# Reading a minibinder interface on a Brevibacillus DUF4177 protein

The surface covered by the binder was largely helical, bordered by loops and short stretches of strand, with arginines scattered among hydrophobic side chains. It belonged to a DUF4177 domain-containing protein from Brevibacillus.

Target sequence: MEKAIVFYKTRGKDQDEINQRQQTINEFISKKGWQLSKVVHDLEEFNGELLSGDYQYSVLYNTTDIRDFMERTHVYIINIRQGMKIYSAFLNMDITPAHLRKKFGVKLSTNNEDQRKN

Starting binder, 72 residues: NLIDIIKKLKKDIKQAKEIIKKLIKQLYELKKSGGNNKEEIKDLITTIIEYIEIIQILIHELKMYKEKAEDQ

In silico complex, binder last:
């Protein structure tokens, strides 16, 4: 069963907002048939879980919960490099650019140079 | 607050474009240096492609938030 790591911010939100986020995510994950392995609310912890390589799916309630552009960009880059799919539960949408990155990466790297270095 | 999200995404797209411009300038300077820096060039190209992918994410999100705002 494929595993999902979930992030949504709780700081500054009332309990109704938090409950709505959790319910939206639970419904989204359930419809996909994934294992909801962990929900984190701290960005540093989320980045650590992304880097662990334990998950196939990254699910955010809303990407703009990560308000700082450089922090949000860092999350996107980690997901891209880990080969993880990224989802927005609020938009009910796969926001993964992996298909486009795969095309460019294959063209720019015509050999297995990373394997050669090892 | 859909309007605030739309404004933030527009600003983010501008920031990503500026980062790409800087990375392209760095790539050009690195190629001109004549050193043996093939791995540095490859890493820089990879980063540029990642930011292009990020811009595509941001543009798609912006479109979806604009559509939600117009439905209200």
């Amino acid at each position: 069963m494929e595993k999902a790591i979930v992030f949504y911010k709780t700081r500054g939100k009332d309990q109704d907002e938090i409950n709505q986020r959790q319910q939206t995510i639970n419904e989204f994950i359930s419809k996909k048939g994934w294992q909801l392995s962990k929900v984190v609310h701290d960005l540093e912890e989320f980045n650590g879980e992304l880097l662990s390589g334990d998950y196939q799916y990254s699910v955010l309630y809303n990407t703009t919960d990560i308000r700082d552009f450089m922090e949000r960009t860092h999350v996107y880059i980690i997901n891209i490099r880990q080969g993880m799919k990224i989802y927005s539960a609020f938009l009910n949408m796969d926001i993964t650019p992996a298909h486009l990155r795969k095309k460019f990466g294959v063209k720019l790297s015509t050999n297995n140079e990373d394997q050669r270095k090892n | 607050n859909l309007i605030d999200i739309i404004k933030k995404l527009k600003k983010d797209i501008k920031q990503a474009k500026e980062i790409i411009k800087k990375l392209i300038k760095q790539l050009y300077e690195l190629k001109k240096s004549g050193g043996n820096n093939k791995e540095e060039i490859k890493d820089l190209i990879t980063t540029i492609i990642e930011y292009i992918e990020i811009i595509q994410i941001l543009i798609h999100e912006l479109k979806m938030y604009k559509e939600k705002a117009e439905d209200q």

The binder's first helix lay against target Phe69, while its second ran from target Phe104, past Tyr76, to Phe90 and Leu91. Each variant was made from the incumbent, the best design so far, and compared with it. All structures, and all verdicts on binding, were computed rather than measured.

## Glu50Lys and Glu61Ala

Against the target, Glu50Lys with Glu61Ala made for a far worse predicted binder. In the second helix, Glu50 had formed a salt bridge with target Arg81, and Glu61 a hydrogen bond with target Thr63. The variant could not be placed reliably. Charge repulsion and a lost hydrogen bond were both plausible causes.

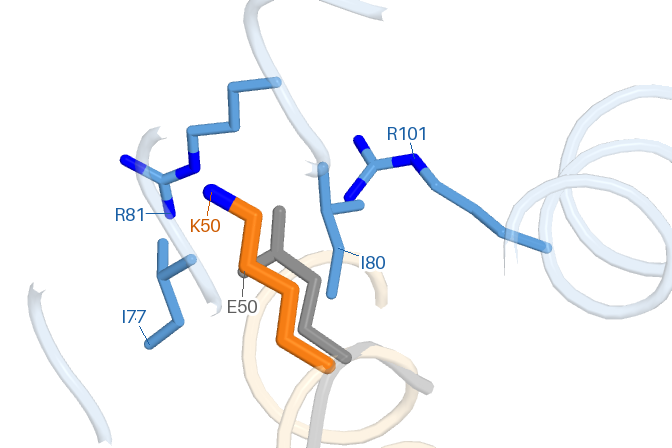
Glu50Lys overlaid on the earlier pose near target Arg81 and Arg101, with the old side chain gray, the new one orange and target residues blue. These views use one predicted model apiece and draw its polar contacts as dashes; the discussion ignores those that don't recur across predictions.

## Lys42Arg

Predicted affinity following Lys42Arg was maintained. Neither side chain at this second-helix position made lasting contact with the target, and the incumbent stayed.

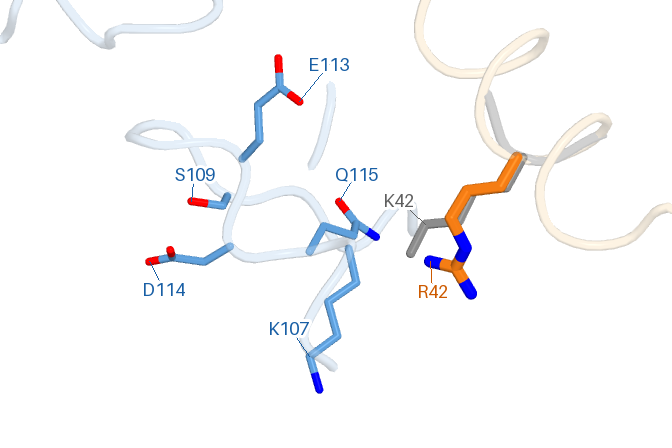
Lys42Arg near target Lys107, Ser109 and Glu113.

## Glu61Gln

The Glu61Gln variant was likely to bind far less avidly than the incumbent. Glutamate had bonded to target Thr63; with glutamine, no dependable binding position emerged. Since the two are similar in size, the lost charge may have mattered in this design.

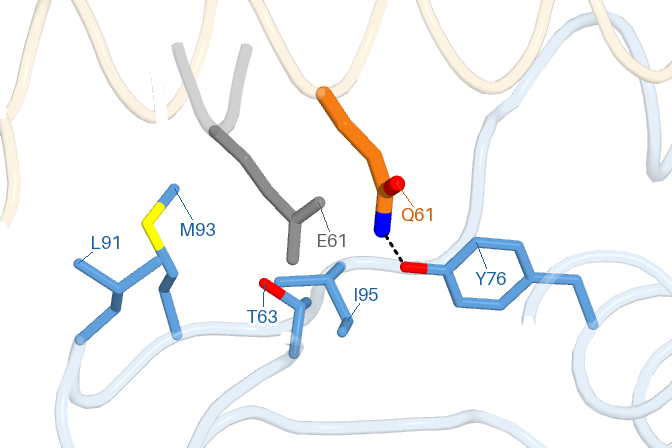
Glu61Gln near target Thr63 and Tyr76.

## Gln15Lys

Gln15Lys came out as probably tighter, and became the incumbent. Both residues rested against target Phe69 from the first helix, while binder Tyr51 lost contact with target Ile77. Lysine's long chain and charge can suit an aromatic ring, but the contacts did not explain the gain.

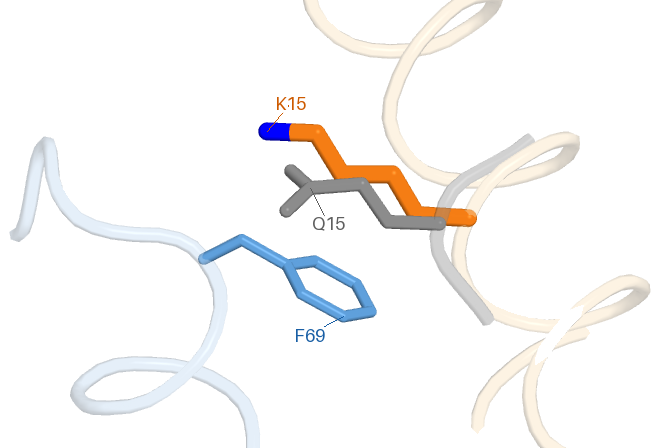
Gln15Lys beside target Phe69.

## Lys8Tyr and Asp12Glu

Lys8Tyr with Asp12Glu made for a far worse binder in the model. In the first helix, Lys8 had bonded to the backbone of target Arg67, and Asp12 had paired with target Arg72. The variant's placement was uncertain. Glutamate kept the charge but lengthened its reach, so either swap could have disturbed this arrangement.

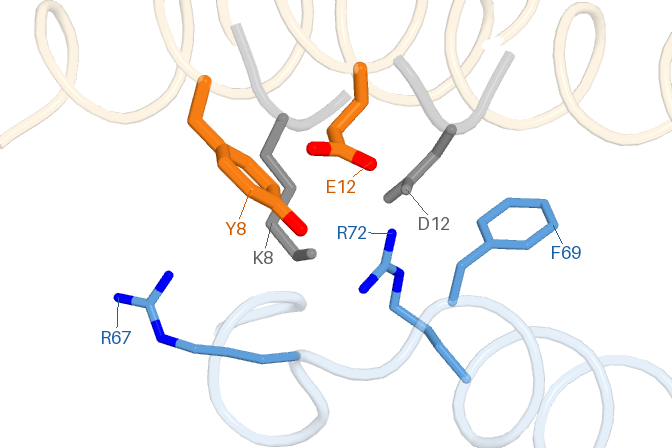
Lys8Tyr and Asp12Glu near target Arg67, Phe69 and Arg72.

## Glu61Gln with Lys15 in place

Following Glu61Gln in the Lys15 incumbent, computed affinity fell steeply. Here Glu61 had hydrogen-bonded to target Thr63 and Tyr76 and touched Ile95. Glutamine again left the complex poorly defined, perhaps because a neutral amide accepts hydrogen bonds less strongly than a carboxylate.

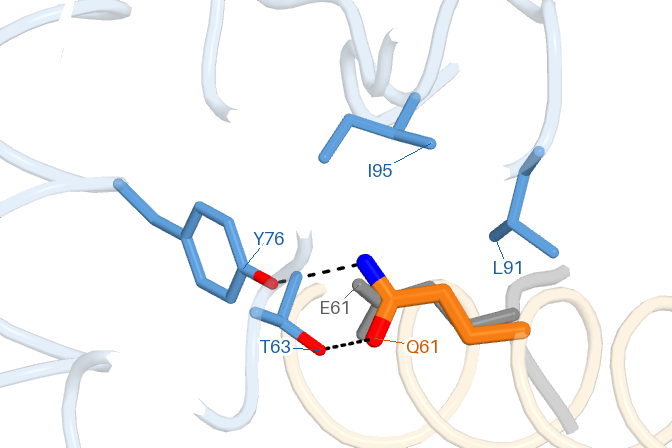
Glu61Gln among target Thr63, Tyr76 and Ile95.

## Asp12Tyr

The Asp12Tyr variant was expected to bind far less avidly. Tyrosine kept contact with target Phe69 and bonded to the Arg67 backbone, but gave up the salt bridge to Arg72, which paired with binder Glu61 instead. Binder Lys8 also lost its hold on Arg67. A small acid seemed to fit this spot better than a bulky ring.

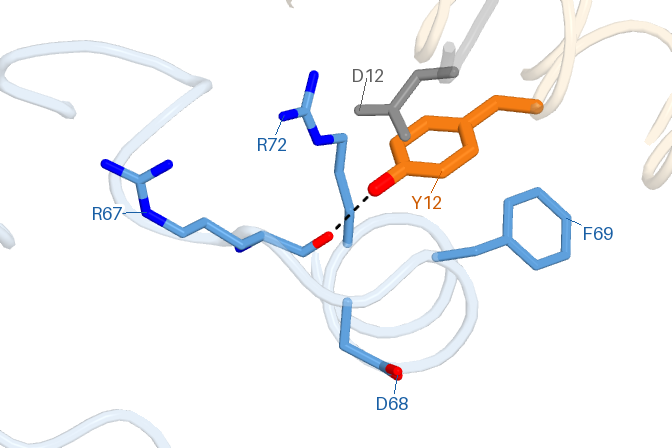
Asp12Tyr near target Arg67, Phe69 and Arg72.

## Met64Tyr and Tyr65Trp

Met64Tyr with Tyr65Trp was flagged as probably far looser. Late in the second helix, Met64 had lain against target Leu91 and Met93, and Tyr65 against Phe90 and Leu91, with a hydrogen bond to Asn62. No trustworthy pose was found. The larger rings may have crowded this patch, though neither was tested alone.

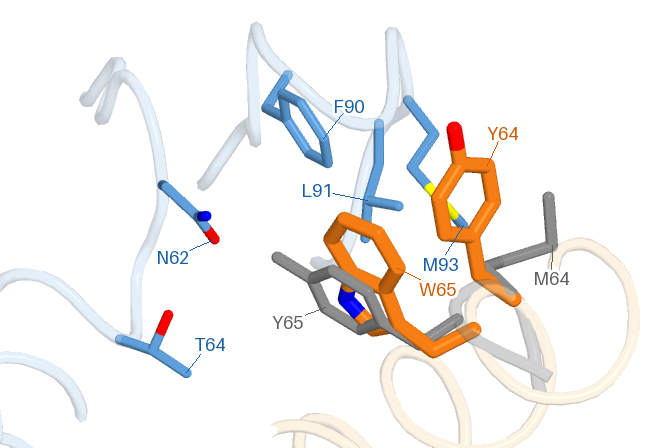
Met64Tyr and Tyr65Trp overlaid on the earlier pose near target Phe90, Leu91 and Met93.

## Lys15Arg

Lys15Arg left predicted binding essentially unchanged. Arginine leaned on target Phe69 as lysine had, suggesting that either long, positive side chain served. Lys15 was retained.

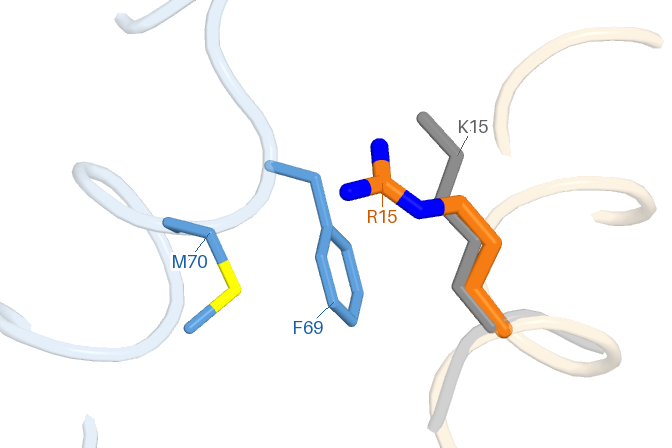
Lys15Arg near target Phe69 and Met70, with the old binder overlaid on the new pose.

## Ile5Asp and Glu61Gln

After Ile5Asp with Glu61Gln, modelled affinity dropped sharply. In the first helix, Asp5 kept isoleucine's contact with target Thr64 and added a hydrogen bond. Gln61 still bonded to target Thr63 and Tyr76, but touched Leu91 instead of Ile95. These contacts hardly explained the drop, although Glu61Gln alone had already fared similarly.

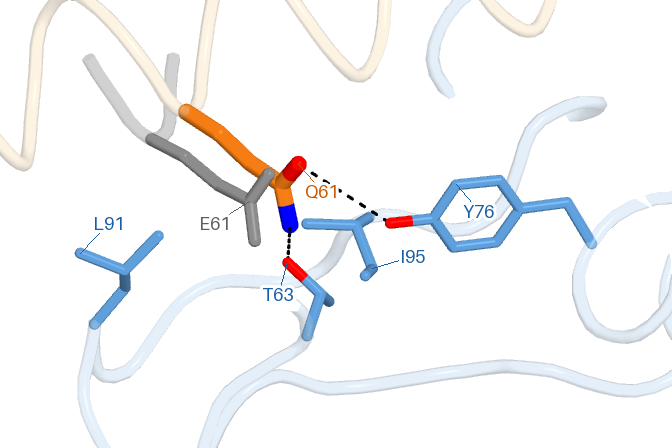
Glu61Gln near target Thr63, Tyr76, Leu91 and Ile95.

## Leu2Val and Ile52Phe

The variant with Leu2Val and Ile52Phe was likely to bind about as well as the incumbent. Leu2 had only grazed target Phe90, and Ile52 had touched target Leu100. Neither replacement kept a steady contact, so those contacts seemed dispensable. The swaps were not kept.

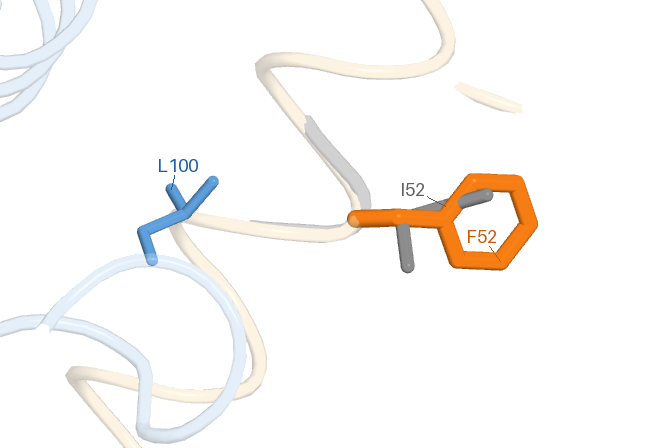
Ile52Phe near target Leu100.

## Glu53Ala and Glu61Tyr

Glu53Ala with Glu61Tyr was probably far looser than the incumbent. In the middle of the second helix, Glu53 had nestled against target Ile80 and Pro97 and bonded to the backbone of Leu100 and Arg101. Alanine cannot make those side-chain bonds, and tyrosine may have been too large between target Thr63 and Tyr76. The binding mode was left unresolved.

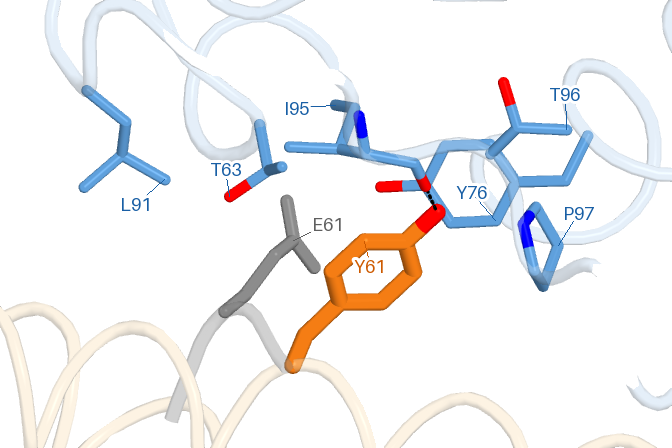
Glu61Tyr near target Thr63, Tyr76 and Ile95.

## Glu53Tyr

Glu53Tyr alone made for a worse predicted binder. Tyrosine still touched target Ile80 and Leu100, but lost Pro97, Arg101 and the backbone hydrogen bonds. A carboxylate suits exposed backbone NH groups at the start of a helix, and hydrophobic contact apparently could not substitute.

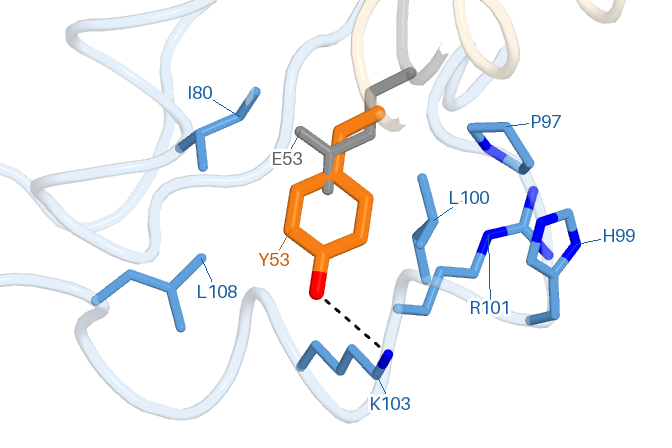
Glu53Tyr among target Ile80, Pro97, Leu100 and Arg101.

## Lys8Arg and Glu53Arg

Following Lys8Arg with Glu53Arg, expected affinity decreased. Arg8 lost the backbone bond to target Arg67 and remained near its like charge. Arg53 bonded to the backbone of target Pro97 instead of Leu100 and Arg101. Either loss could have been responsible.

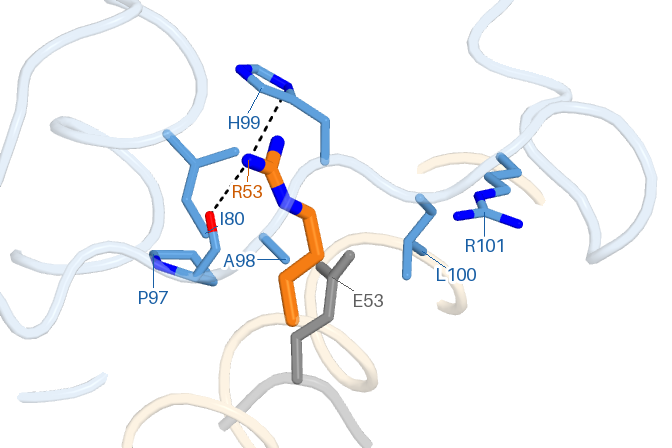
Glu53Arg near target Pro97, Leu100 and Arg101.

## Glu53Tyr and Ile54Glu

The variant with Glu53Tyr and Ile54Glu was likely to bind far less avidly. Ile54 had sat against target Thr73, Tyr76 and Ile77. The binder now shifted, bringing Glu54 to target Phe69 and Thr73 and Tyr53 to Lys103 and Phe104, while binder Lys8 left Arg67. The setback exceeded that of Glu53Tyr alone, suggesting that this hydrophobic site tolerated an acid poorly.

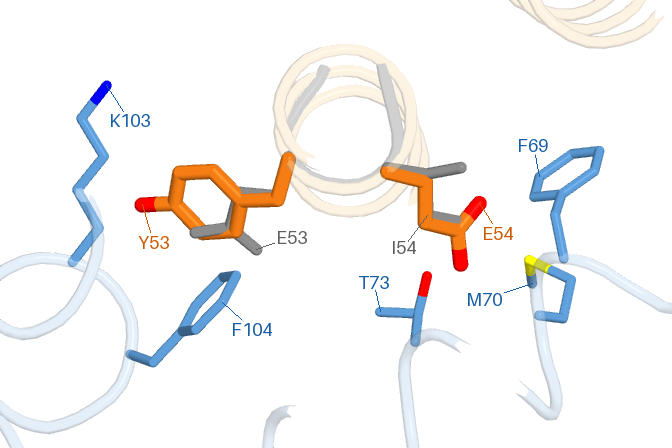
Glu53Tyr and Ile54Glu near target Phe69, Thr73 and Phe104, with the old binder overlaid on the new pose.

## Ile52Met and His60Lys

Ile52Met with His60Lys was flagged as probably tighter, and became the incumbent. Flexible Met52 kept target Leu100 and also reached Phe104. Lys60 exchanged histidine's contact with target Met93 for Ile95 and a hydrogen bond to the Thr96 backbone. Binder Ile45 and Gln56 gained contacts with target Leu108 and Ala98, respectively. The second helix seemed more fully engaged, but neither swap could be credited alone.

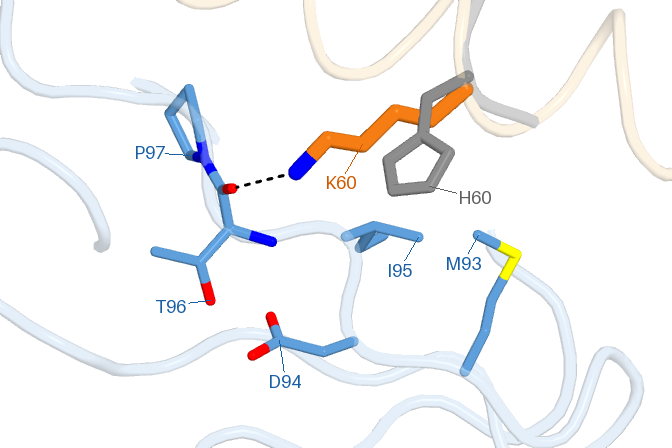
His60Lys near target Met93, Ile95 and Thr96.

## Ile45Thr and Glu61Gln

Ile45Thr with Glu61Gln gave a binder of about the same predicted strength, and was not adopted. Thr45 kept target Leu108 but lost Ser109, and binder Lys8 let go of target Arg67. Gln61 preserved glutamate's contacts, including the bonds to target Thr63 and Tyr76. The charge was therefore not always needed. Perhaps Met52 and Lys60 steadied the interface, although a contribution from Thr45 could not be excluded.

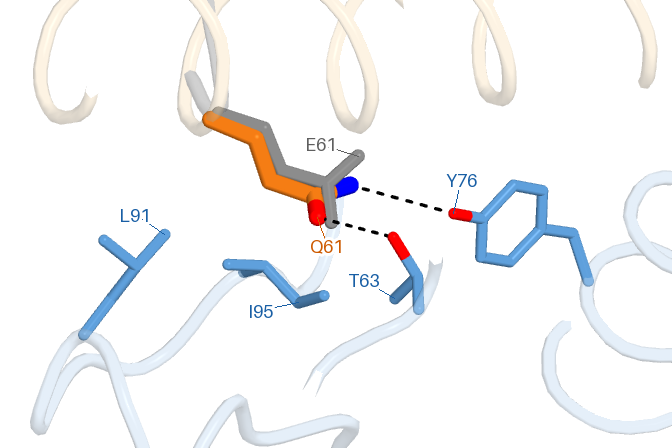
Glu61Gln near target Thr63, Tyr76, Leu91 and Ile95.

## Met64Arg and Tyr65Arg

With Met64Arg and Tyr65Arg, computed affinity decreased greatly. The original pair had covered target Phe90, Leu91 and Met93, and the variant could not be positioned with any certainty. Charged side chains presumably matched this greasy patch poorly.

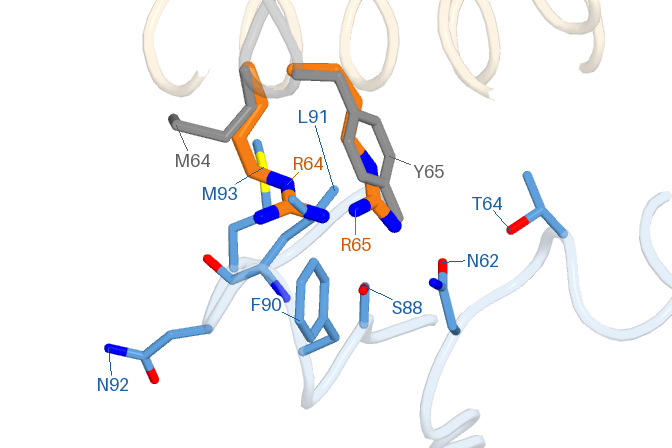
Met64Arg and Tyr65Arg overlaid on the earlier pose near target Phe90, Leu91 and Met93.

## What this target wants from a binder

The best design carried Gln15Lys, Ile52Met and His60Lys. It was predicted to bind far better than the start, with a confidently modelled interface.

Final binder: NLIDIIKKLKKDIKKAKEIIKKLIKQLYELKKSGGNNKEEIKDLITTIIEYMEIIQILIKELKMYKEKAEDQ

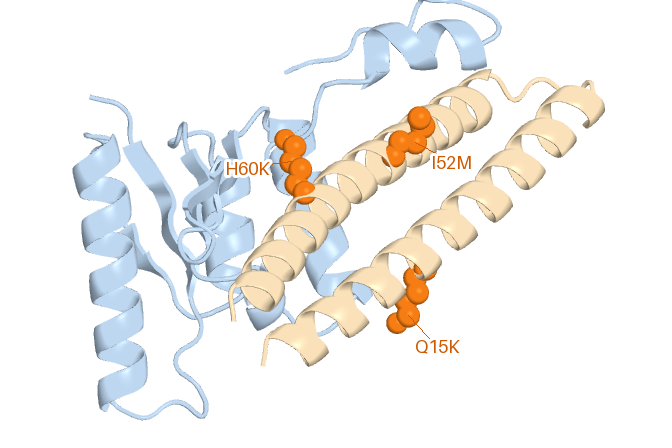
The final complex, with the target pale blue, the binder pale orange and side chains that differ from the start as orange spheres.

Along the second helix, the predictions favored hydrophobic side chains on hydrophobic patches: Ile54 against target Tyr76 and Ile77, and Met64 and Tyr65 over the patch around Leu91. They favored Glu53 at the target backbone near Leu100, and Glu61 between target Thr63 and Tyr76, where glutamine was tolerated only alongside Thr45, Met52 and Lys60. Met52 and Lys60 were favored as a pair. Glu50 faced target Arg81 and Arg101, although its value was never isolated.

On the first helix, the models preferred Asp12 opposite target Arg72 and lysine or arginine at position 15 against target Phe69. Lys8 reached the target Arg67 backbone, but that bond was not always required.

The changes to avoid, by these predictions, were bulky rings in place of the acids at positions 12 and 53, an acid at 54, and paired arginines or larger rings at 64 and 65. Peripheral swaps at positions 2 and 42 offered no apparent gain.